Side-chain swaps in a minibinder against 14 kDa phosphohistidine phosphatase

A histidine at the start of a helix, with a tyrosine beside it and a lysine nearby, marks the site considered here on the 14 kDa phosphohistidine phosphatase from Sauria. The binder was a 72-residue miniprotein that faced this site with two helices. All structures were models, and each effect on binding was judged from a computer prediction of the interface, with nothing measured in the laboratory.

Target sequence: MAAALQRVPDVEIDAGGVFKYVLLRVRPRGDAGTGKDVVRGHGWAEYHADIYDRAAAELEPQGLDCECLGGGRISHRSQEKKIHVYGYSVGFGRANHSVTTEKLKAKYPDYEITWADEGY

Starting binder sequence: SLGPGEERLRQRMTAILRPLHRYLSSLDQYYRRRRAAAEAASDGAEEAARSRAMIPAIRIMMRSVEAILDAL

Computed backbone of the complex, before any changes:
């Protein structure tokens, strides 16, 4: 159970482009602990709920619940080593972009990563 | 741009649809938990099947609500 949570990547985002993202809280089922927050962002998603849906479907067989804490967009410019996190989900609300940014910095330590609450 | 009547309608629809989206998200989590518990139980097959059926319906409604909110 706890090993399954540790194997969940903190960040899975497309290698480039502008795409929707969600911040998800993942916990073992039946565990009232904090779990961990993970970032998921993909250009194939028409709606934020699509990303939430895919993540929930992948996590559930592993005995893991997830809750969407909000969303936004990510601009990932890999050639320039720049990421910008902004906007919100019309359904789930705005994610805490500073949390998302900290997780992105851990995965992309050589990038310039910025965030803003503005934008859509 | 929209007139005052259209803006009032948009505001009313948003005020309904955002709480609906939050409720549907909670309901999705509820049925996912019920499915997982039922699948682990030796006598849970019927409950698991009901929960499996509910999850896609809830997810369709969430996508529809997002599409409407996006269009407002």
């Amino acid at each position: 159970m706890a090993a399954a949570l540790q194997r969940v990547p903190d960040v899975e985002i497309d290698a480039g482009g502008v795409f929707k993202y969600v911040l998800l809280r993942v916990r073992p089922r039946g565990d009232a602990g904090t779990g961990k927050d993970v970032v998921r962002g993909h250009g194939w998603a028409e709606y934020h709920a699509d990303i939430y849906d895919r993540a929930a479907a992948e996590l559930e067989p592993q005995g893991l619940d997830c809750e969407c804490l909000g969303g936004g967009r990510i601009s990932h410019r890999s050639q320039e080593k720049k990421i910008h996190v902004y906007g919100y989900s019309v359904g789930f609300g705005r994610a805490n972009h500073s949390v998302t940014t900290e997780k992105l910095k851990a995965k992309y330590p050589d990038y310039e990563i910025t965030w803003a609450d503005e934008g859509y | 741009s929209l007139g005052p009547g259209e803006e009032r309608l948009r505001q009313r629809m948003t005020a309904i649809l955002r709480p609906l989206h939050r409720y549907l998200s909670s309901l999705d989590q509820y049925y996912r938990r019920r499915r997982a518990a039922a699948e682990a139980a030796s006598d849970g097959a019927e409950e698991a099947a009901r929960s499996r059926a509910m999850i896609p319906a809830i997810r369709i409604m969430m996508r529809s609500v997002e599409a409407i909110l996006d269009a407002l």

Each variant was made from the current lead, the best design up to that point, and compared with it.

The first variant changed aspartate 70 to glutamate, near the end of the binder's second helix, and the modelled interface improved greatly. Asp70 had made a hydrogen bond to target Tyr120. Glu70 kept that bond, formed a salt bridge with target Lys20 and lay against target Tyr47 and Val90. The two acids differ by a single methylene, so the gain probably came from reach, with the longer chain delivering the same charge to the lysine. This variant became the current lead.

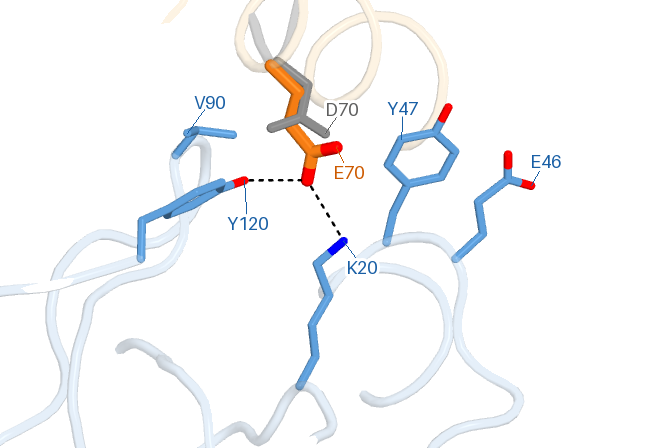
Aspartate 70 to glutamate, with the old side chain in gray, the new one in orange and target residues, including Lys20, Tyr47, Val90 and Tyr120, in blue. These views use one predicted model apiece and draw its polar contacts as dashes; the discussion ignores those that don't recur across predictions.

One turn back along that helix, the swap of glutamate 66 to leucine was computed to be strongly unfavorable. Glu66 had rested against target Tyr47, His48 and Ala49 and hydrogen-bonded to the backbone of His48 and Ala49. Backbone NH groups at the start of a helix lack their usual partners, which makes them a good match for a carboxylate. Leucine cannot accept such bonds, a likely reason for the result, although the variant could not be placed reliably enough to describe its contacts. Glu66 stayed.

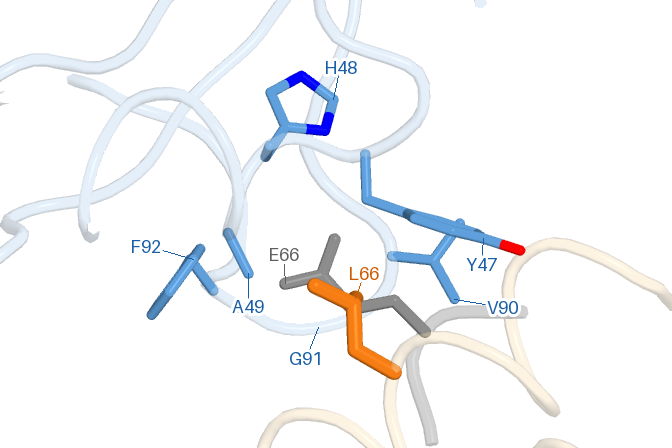
Glutamate 66 to leucine, shown with target Tyr47, His48 and Ala49 and the loop from Val90 to Phe92.

Changing methionine 62 to tryptophan, also in the second helix, made no appreciable difference in silico. Met62 had touched target Phe92, whereas the indole also reached target Ala49, Tyr52 and Asp53. Other contacts shifted in both directions: binder Arg18 gained a hydrogen bond to the backbone of target Val90, for instance, while binder Asp28 lost its bond to target Tyr52. The gains and losses may have cancelled, and the lead kept methionine.

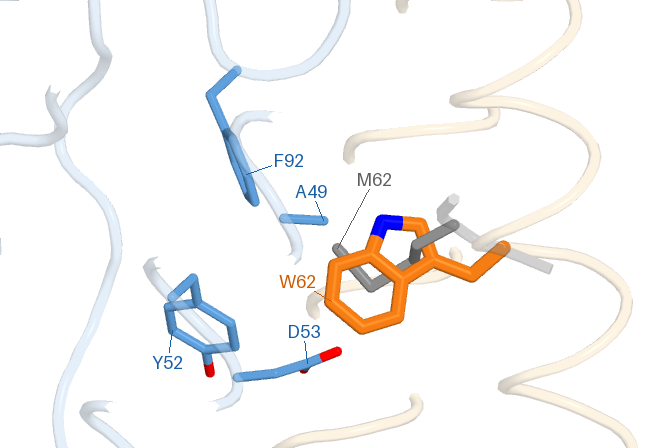
Methionine 62 to tryptophan, with target Ala49, Tyr52, Asp53 and Phe92.

In the binder's first helix, a variant changing arginine 18 to tyrosine underperformed in silico. Arg18 had only grazed target Val90, and the tyrosine ring settled against it more fully. Several contacts appeared elsewhere, while binder Glu66 stopped packing against target Ala49. These changes did not clearly explain the decline, and the swap was not kept.

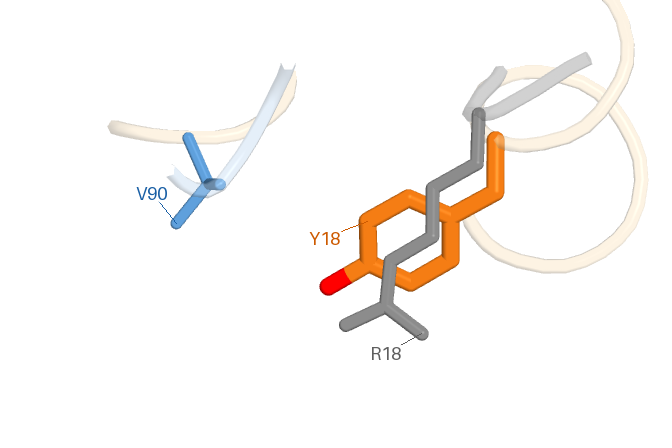
Arginine 18 to tyrosine, beside target Val90.

The next variant combined arginine 33 to glutamine in the first helix with arginine 59 to leucine and alanine 67 to methionine in the second. It outperformed the current lead in silico by a wide margin. Where Arg33 had scarcely met target Asp65, Gln33 lay against it and formed a hydrogen bond. Leu59 stayed in contact with target Asp53 but gave up the arginine's salt bridge, and Met67 rested on target Tyr47 as alanine had. Binder Glu39 also came close to the like charge of target Glu60. The new hydrogen bond may have helped, but the comparison could not separate the three swaps. All were carried forward.

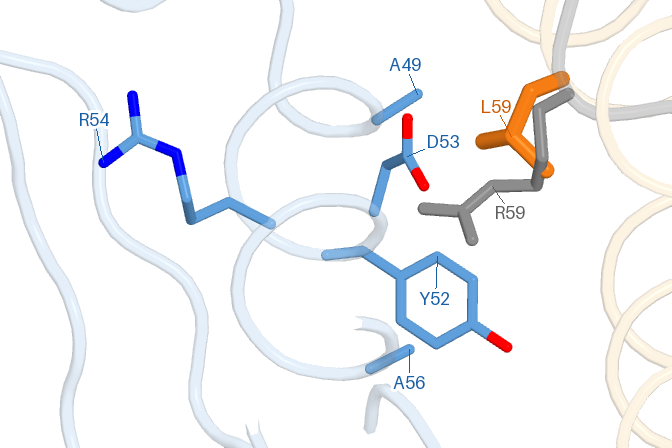
Arginine 59 to leucine, with target Ala49, Tyr52, Asp53, Arg54 and Ala56.

With the swap of arginine 18 to glutamine, the modelled interface improved. The arginine's glancing contact gave way to a hydrogen bond from Gln18 to the backbone of target Val90. Binder Gln29 also gained hydrogen bonds to target Tyr52 and the backbone of target Cys66, while binder Arg32 left target Asp53 and Ala56 to lie against Asp65. Set beside the tyrosine result, this suggested that a modest polar side chain suited the edge of the target loop better than a long cation or a bulky ring. Gln18 joined the lead.

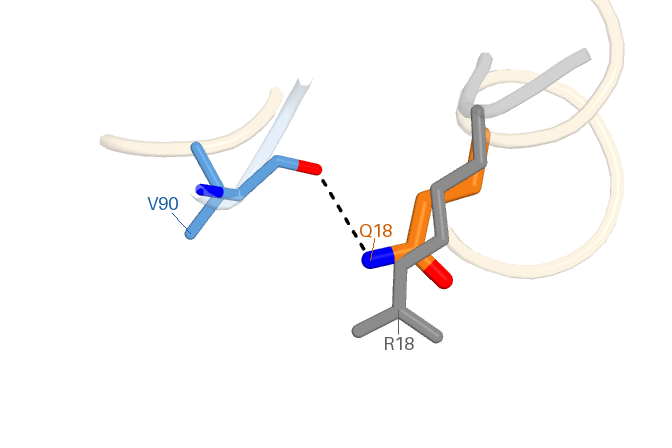
Arginine 18 to glutamine, beside target Val90.

Pairing arginine 32 to leucine in the first helix with leucine 59 to arginine in the second was computed to be favorable. Leu32 remained against target Asp65, though without the salt bridge that Arg32 had made. The restored Arg59 lay on target Tyr52, as Leu59 had in the current lead, and added a hydrogen bond to it. Binder Asp28, Gln29 and Met62 each lost a contact with that tyrosine. Position 59 had now changed in opposite directions within two improved variants, so its own preference remained unresolved. Both swaps were adopted.

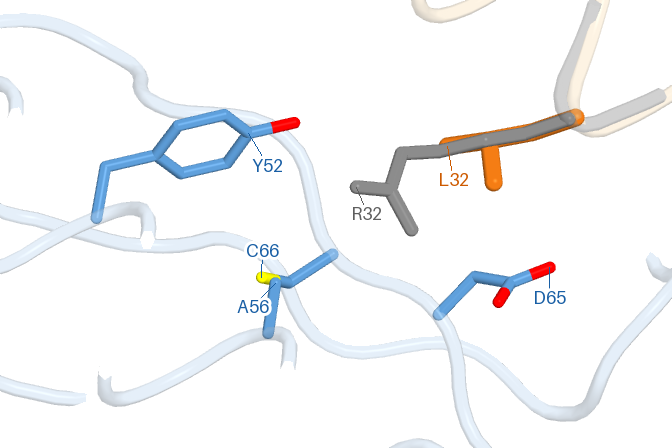
Arginine 32 to leucine, with target Tyr52, Ala56, Asp65 and Cys66.

Returning methionine 67 to alanine in the second helix left the modelled interface about as good as before. Both side chains touched target Tyr47, so the extra length of methionine apparently added little. This also hinted that Met67 had not driven the earlier gain from three swaps, although the surrounding sequence had since changed. The lead retained Met67.

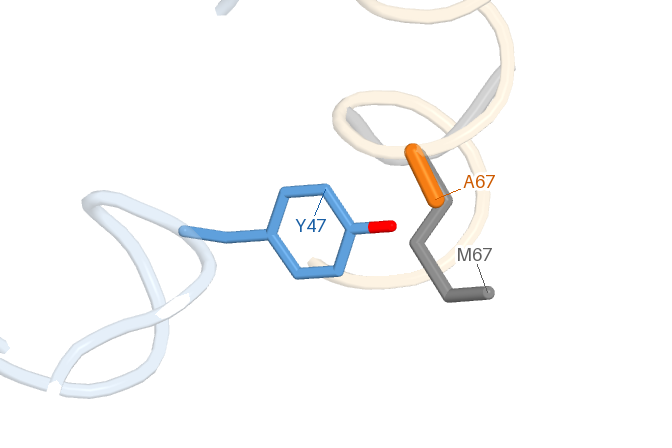
Methionine 67 to alanine, next to target Tyr47.

Serine 25 to phenylalanine and glutamine 29 to asparagine were introduced together, a turn apart in the first helix, and the modelled interface deteriorated sharply. Ser25 had only brushed target Phe92, whereas Phe25 pressed against target Glu67, Cys68 and Phe92. Asn29 still touched target Glu67 but lacked the glutamine's hydrogen bond to the backbone of target Cys66. Binder Gln18 also lost its bond to the backbone of target Val90. The shorter amide may have fallen short of its partner, or the ring may have displaced the helix. Neither swap was tested alone, and both were discarded.

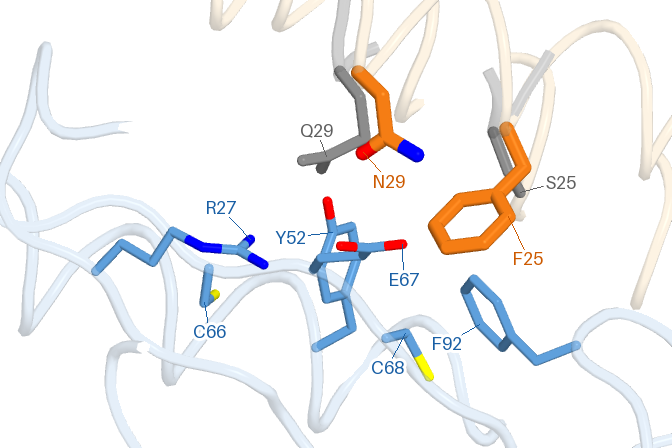
Serine 25 to phenylalanine and glutamine 29 to asparagine, with target residues including Cys66, Glu67, Cys68 and Phe92.

Farther along the first helix, arginine 35 to phenylalanine was computed to be neutral. Arg35 had formed salt bridges with target Glu60 and Asp65, but it also sat near the positive charge of target Arg29. Phe35 simply leaned on that arginine. Removing attraction and repulsion together may have left the balance unchanged, and Arg35 was retained.

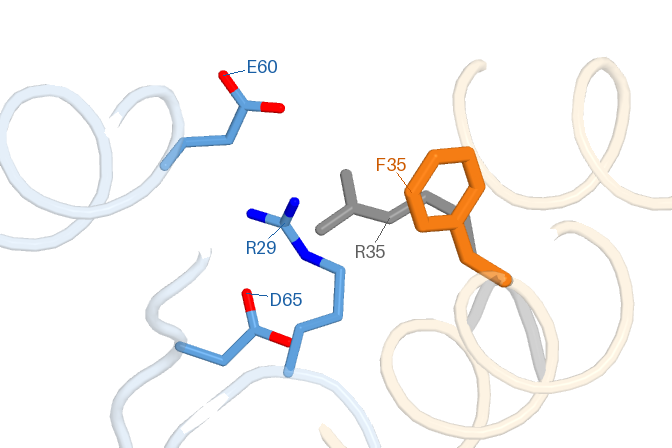
Arginine 35 to phenylalanine, with target Arg29, Glu60 and Asp65.

A variant carrying histidine 21 to phenylalanine in the first helix and methionine 61 to lysine in the second performed on a par with the current lead in silico. Phe21 covered target Gly91 and Phe92 as His21 had, but could not make the histidine's hydrogen bond to the Gly91 backbone. Binder position 61 had no consistent contact with the target as either methionine or lysine. Neither swap was taken forward.

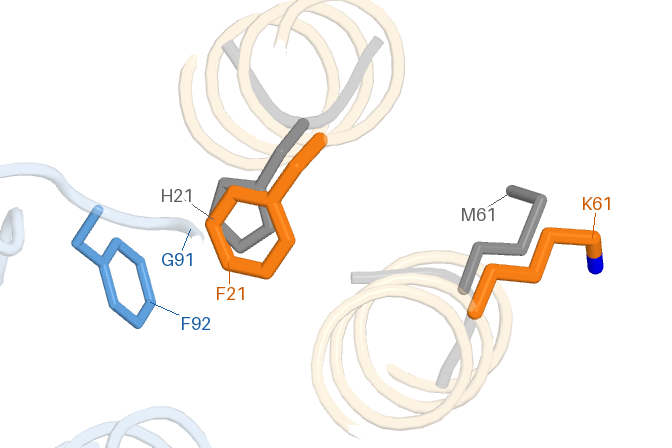
Histidine 21 to phenylalanine and methionine 61 to lysine, with target Gly91 and Phe92.

The swap of methionine 67 to glycine had little computed effect. Met67 had rested on target Tyr47, which glycine hardly reached. As in the alanine variant, binder Arg63 gained a salt bridge with target Glu46 and binder Asp28 settled against target Tyr52. The side chain at position 67 thus seemed dispensable for the modelled interface, though glycine generally makes a helix less stable. The lead was unchanged.

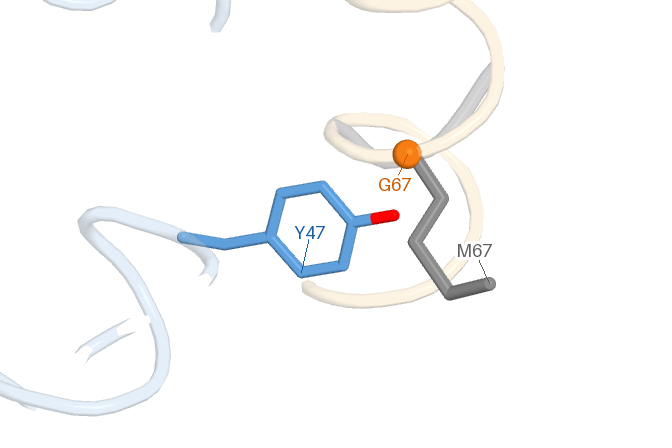
Methionine 67 to glycine, next to target Tyr47.

After a change of alanine 36 to tyrosine in the first helix, the modelled interface held level. Ala36 had already touched target Arg29, and the ring extended that contact to target Gly30. Extra coverage of this loop appeared to be worth little, so alanine stayed.

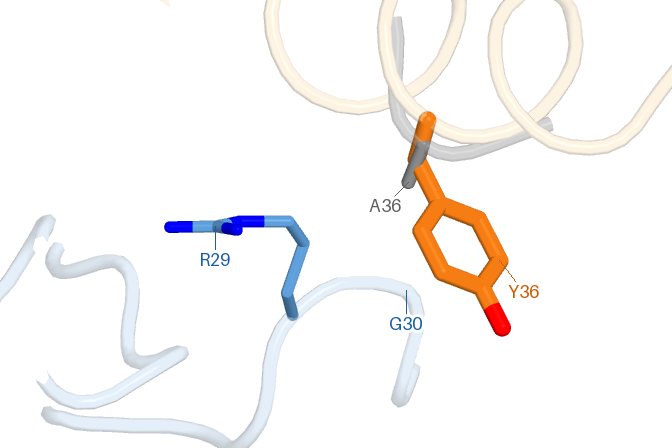
Alanine 36 to tyrosine, with target Arg29 and Gly30.

A turn farther on, shortening glutamate 39 to aspartate was neutral in silico. Glu39 had made only marginal contact with target Arg29, and Asp39 had no lasting partner on the target. The same difference of one methylene had mattered greatly at binder position 70, but here there was probably little interaction to lose. The lead kept Glu39.

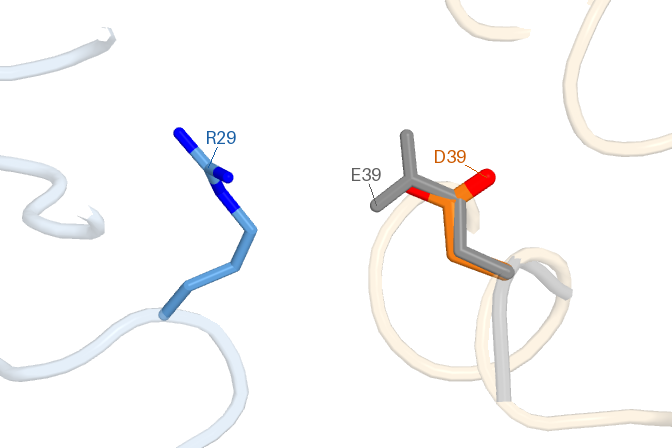
Glutamate 39 to aspartate, shown with target Arg29.

Made on its own, histidine 21 to phenylalanine roughly matched the current lead in silico. The ring again lay over target Gly91 and Phe92 without the backbone hydrogen bond, and contacts appeared elsewhere, including a bond from binder Gln29 to target Tyr52. Either ring seemed adequate here, which made it unlikely that Lys61 had masked a large effect in the earlier pair. His21 remained.

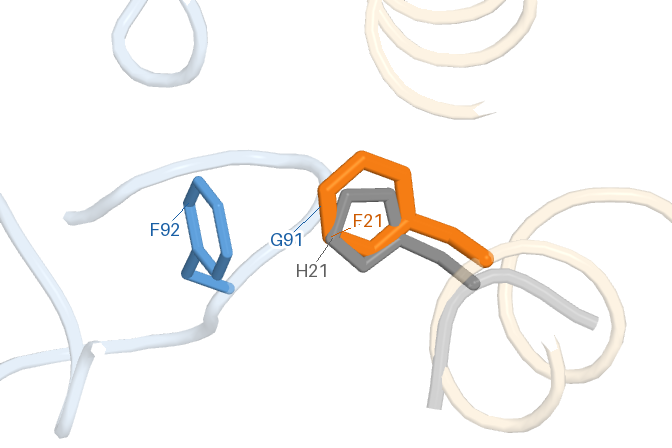
Histidine 21 to phenylalanine, with target Gly91 and Phe92.

Combining serine 25 to methionine with arginine 35 to histidine, both in the first helix, was computed to be neither favorable nor unfavorable. Met25 made fuller contact with target Phe92 than serine had. His35 lost the salt bridges to target Glu60 and Asp65 and only skimmed target Arg29. A larger, flexible side chain could apparently fit at position 25, although opposing effects of the two swaps could not be excluded. Neither was kept.

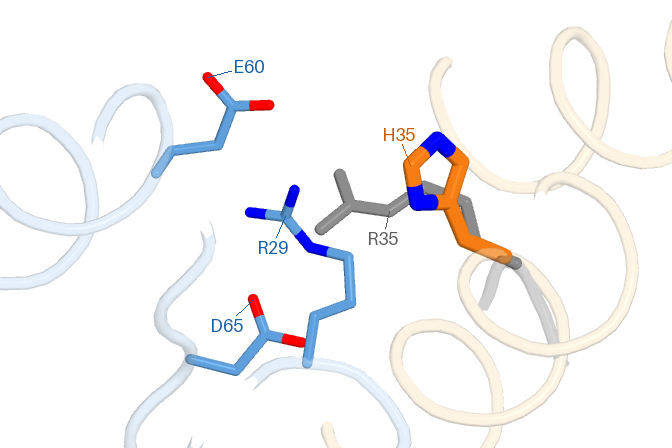
Arginine 35 to histidine, with target Arg29, Glu60 and Asp65.

The best design overall was therefore the lead that emerged from arginine 32 to leucine and leucine 59 to arginine. It differed from the start by Gln18, Leu32, Gln33, Met67 and Glu70. It far outperformed the starting binder in silico, and its interface was predicted with confidence.

Final binder sequence: SLGPGEERLRQRMTAILQPLHRYLSSLDQYYLQRRAAAEAASDGAEEAARSRAMIPAIRIMMRSVEMILEAL

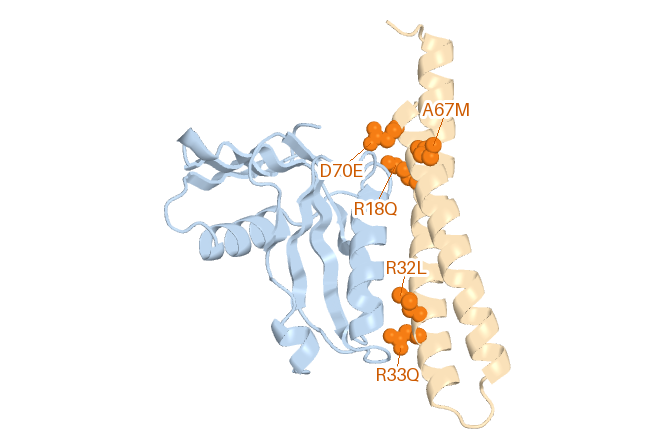
The whole final complex, with the target in pale blue, the binder in pale orange and the side chains that differ from the start as orange spheres.

Against this target, the predictions most clearly favored two glutamates on the binder's second helix. Glu66 met the backbone of target His48 and Ala49, and Glu70 was long enough to reach target Lys20 as well as Tyr120. On the first helix they favored glutamine at position 18, bonded to the backbone of target Val90, and probably glutamine at 29, bonded to the backbone of target Cys66. Binder Leu32 beside target Asp65, Gln33 (which ended up against target Gly30) and Arg59 on target Tyr52 were supported only in combinations.

Around these positions the models allowed some freedom: histidine or phenylalanine at binder position 21 and methionine or tryptophan at 62 served to cover target Phe92, and the swaps tried at 35, 36, 39, 61 and 67 made little difference. They disfavored leucine at 66, the shorter acid at 70, tyrosine at 18, and phenylalanine at 25 together with asparagine at 29. On the whole, predicted binding benefited more from polar side chains of suitable length than from added bulk.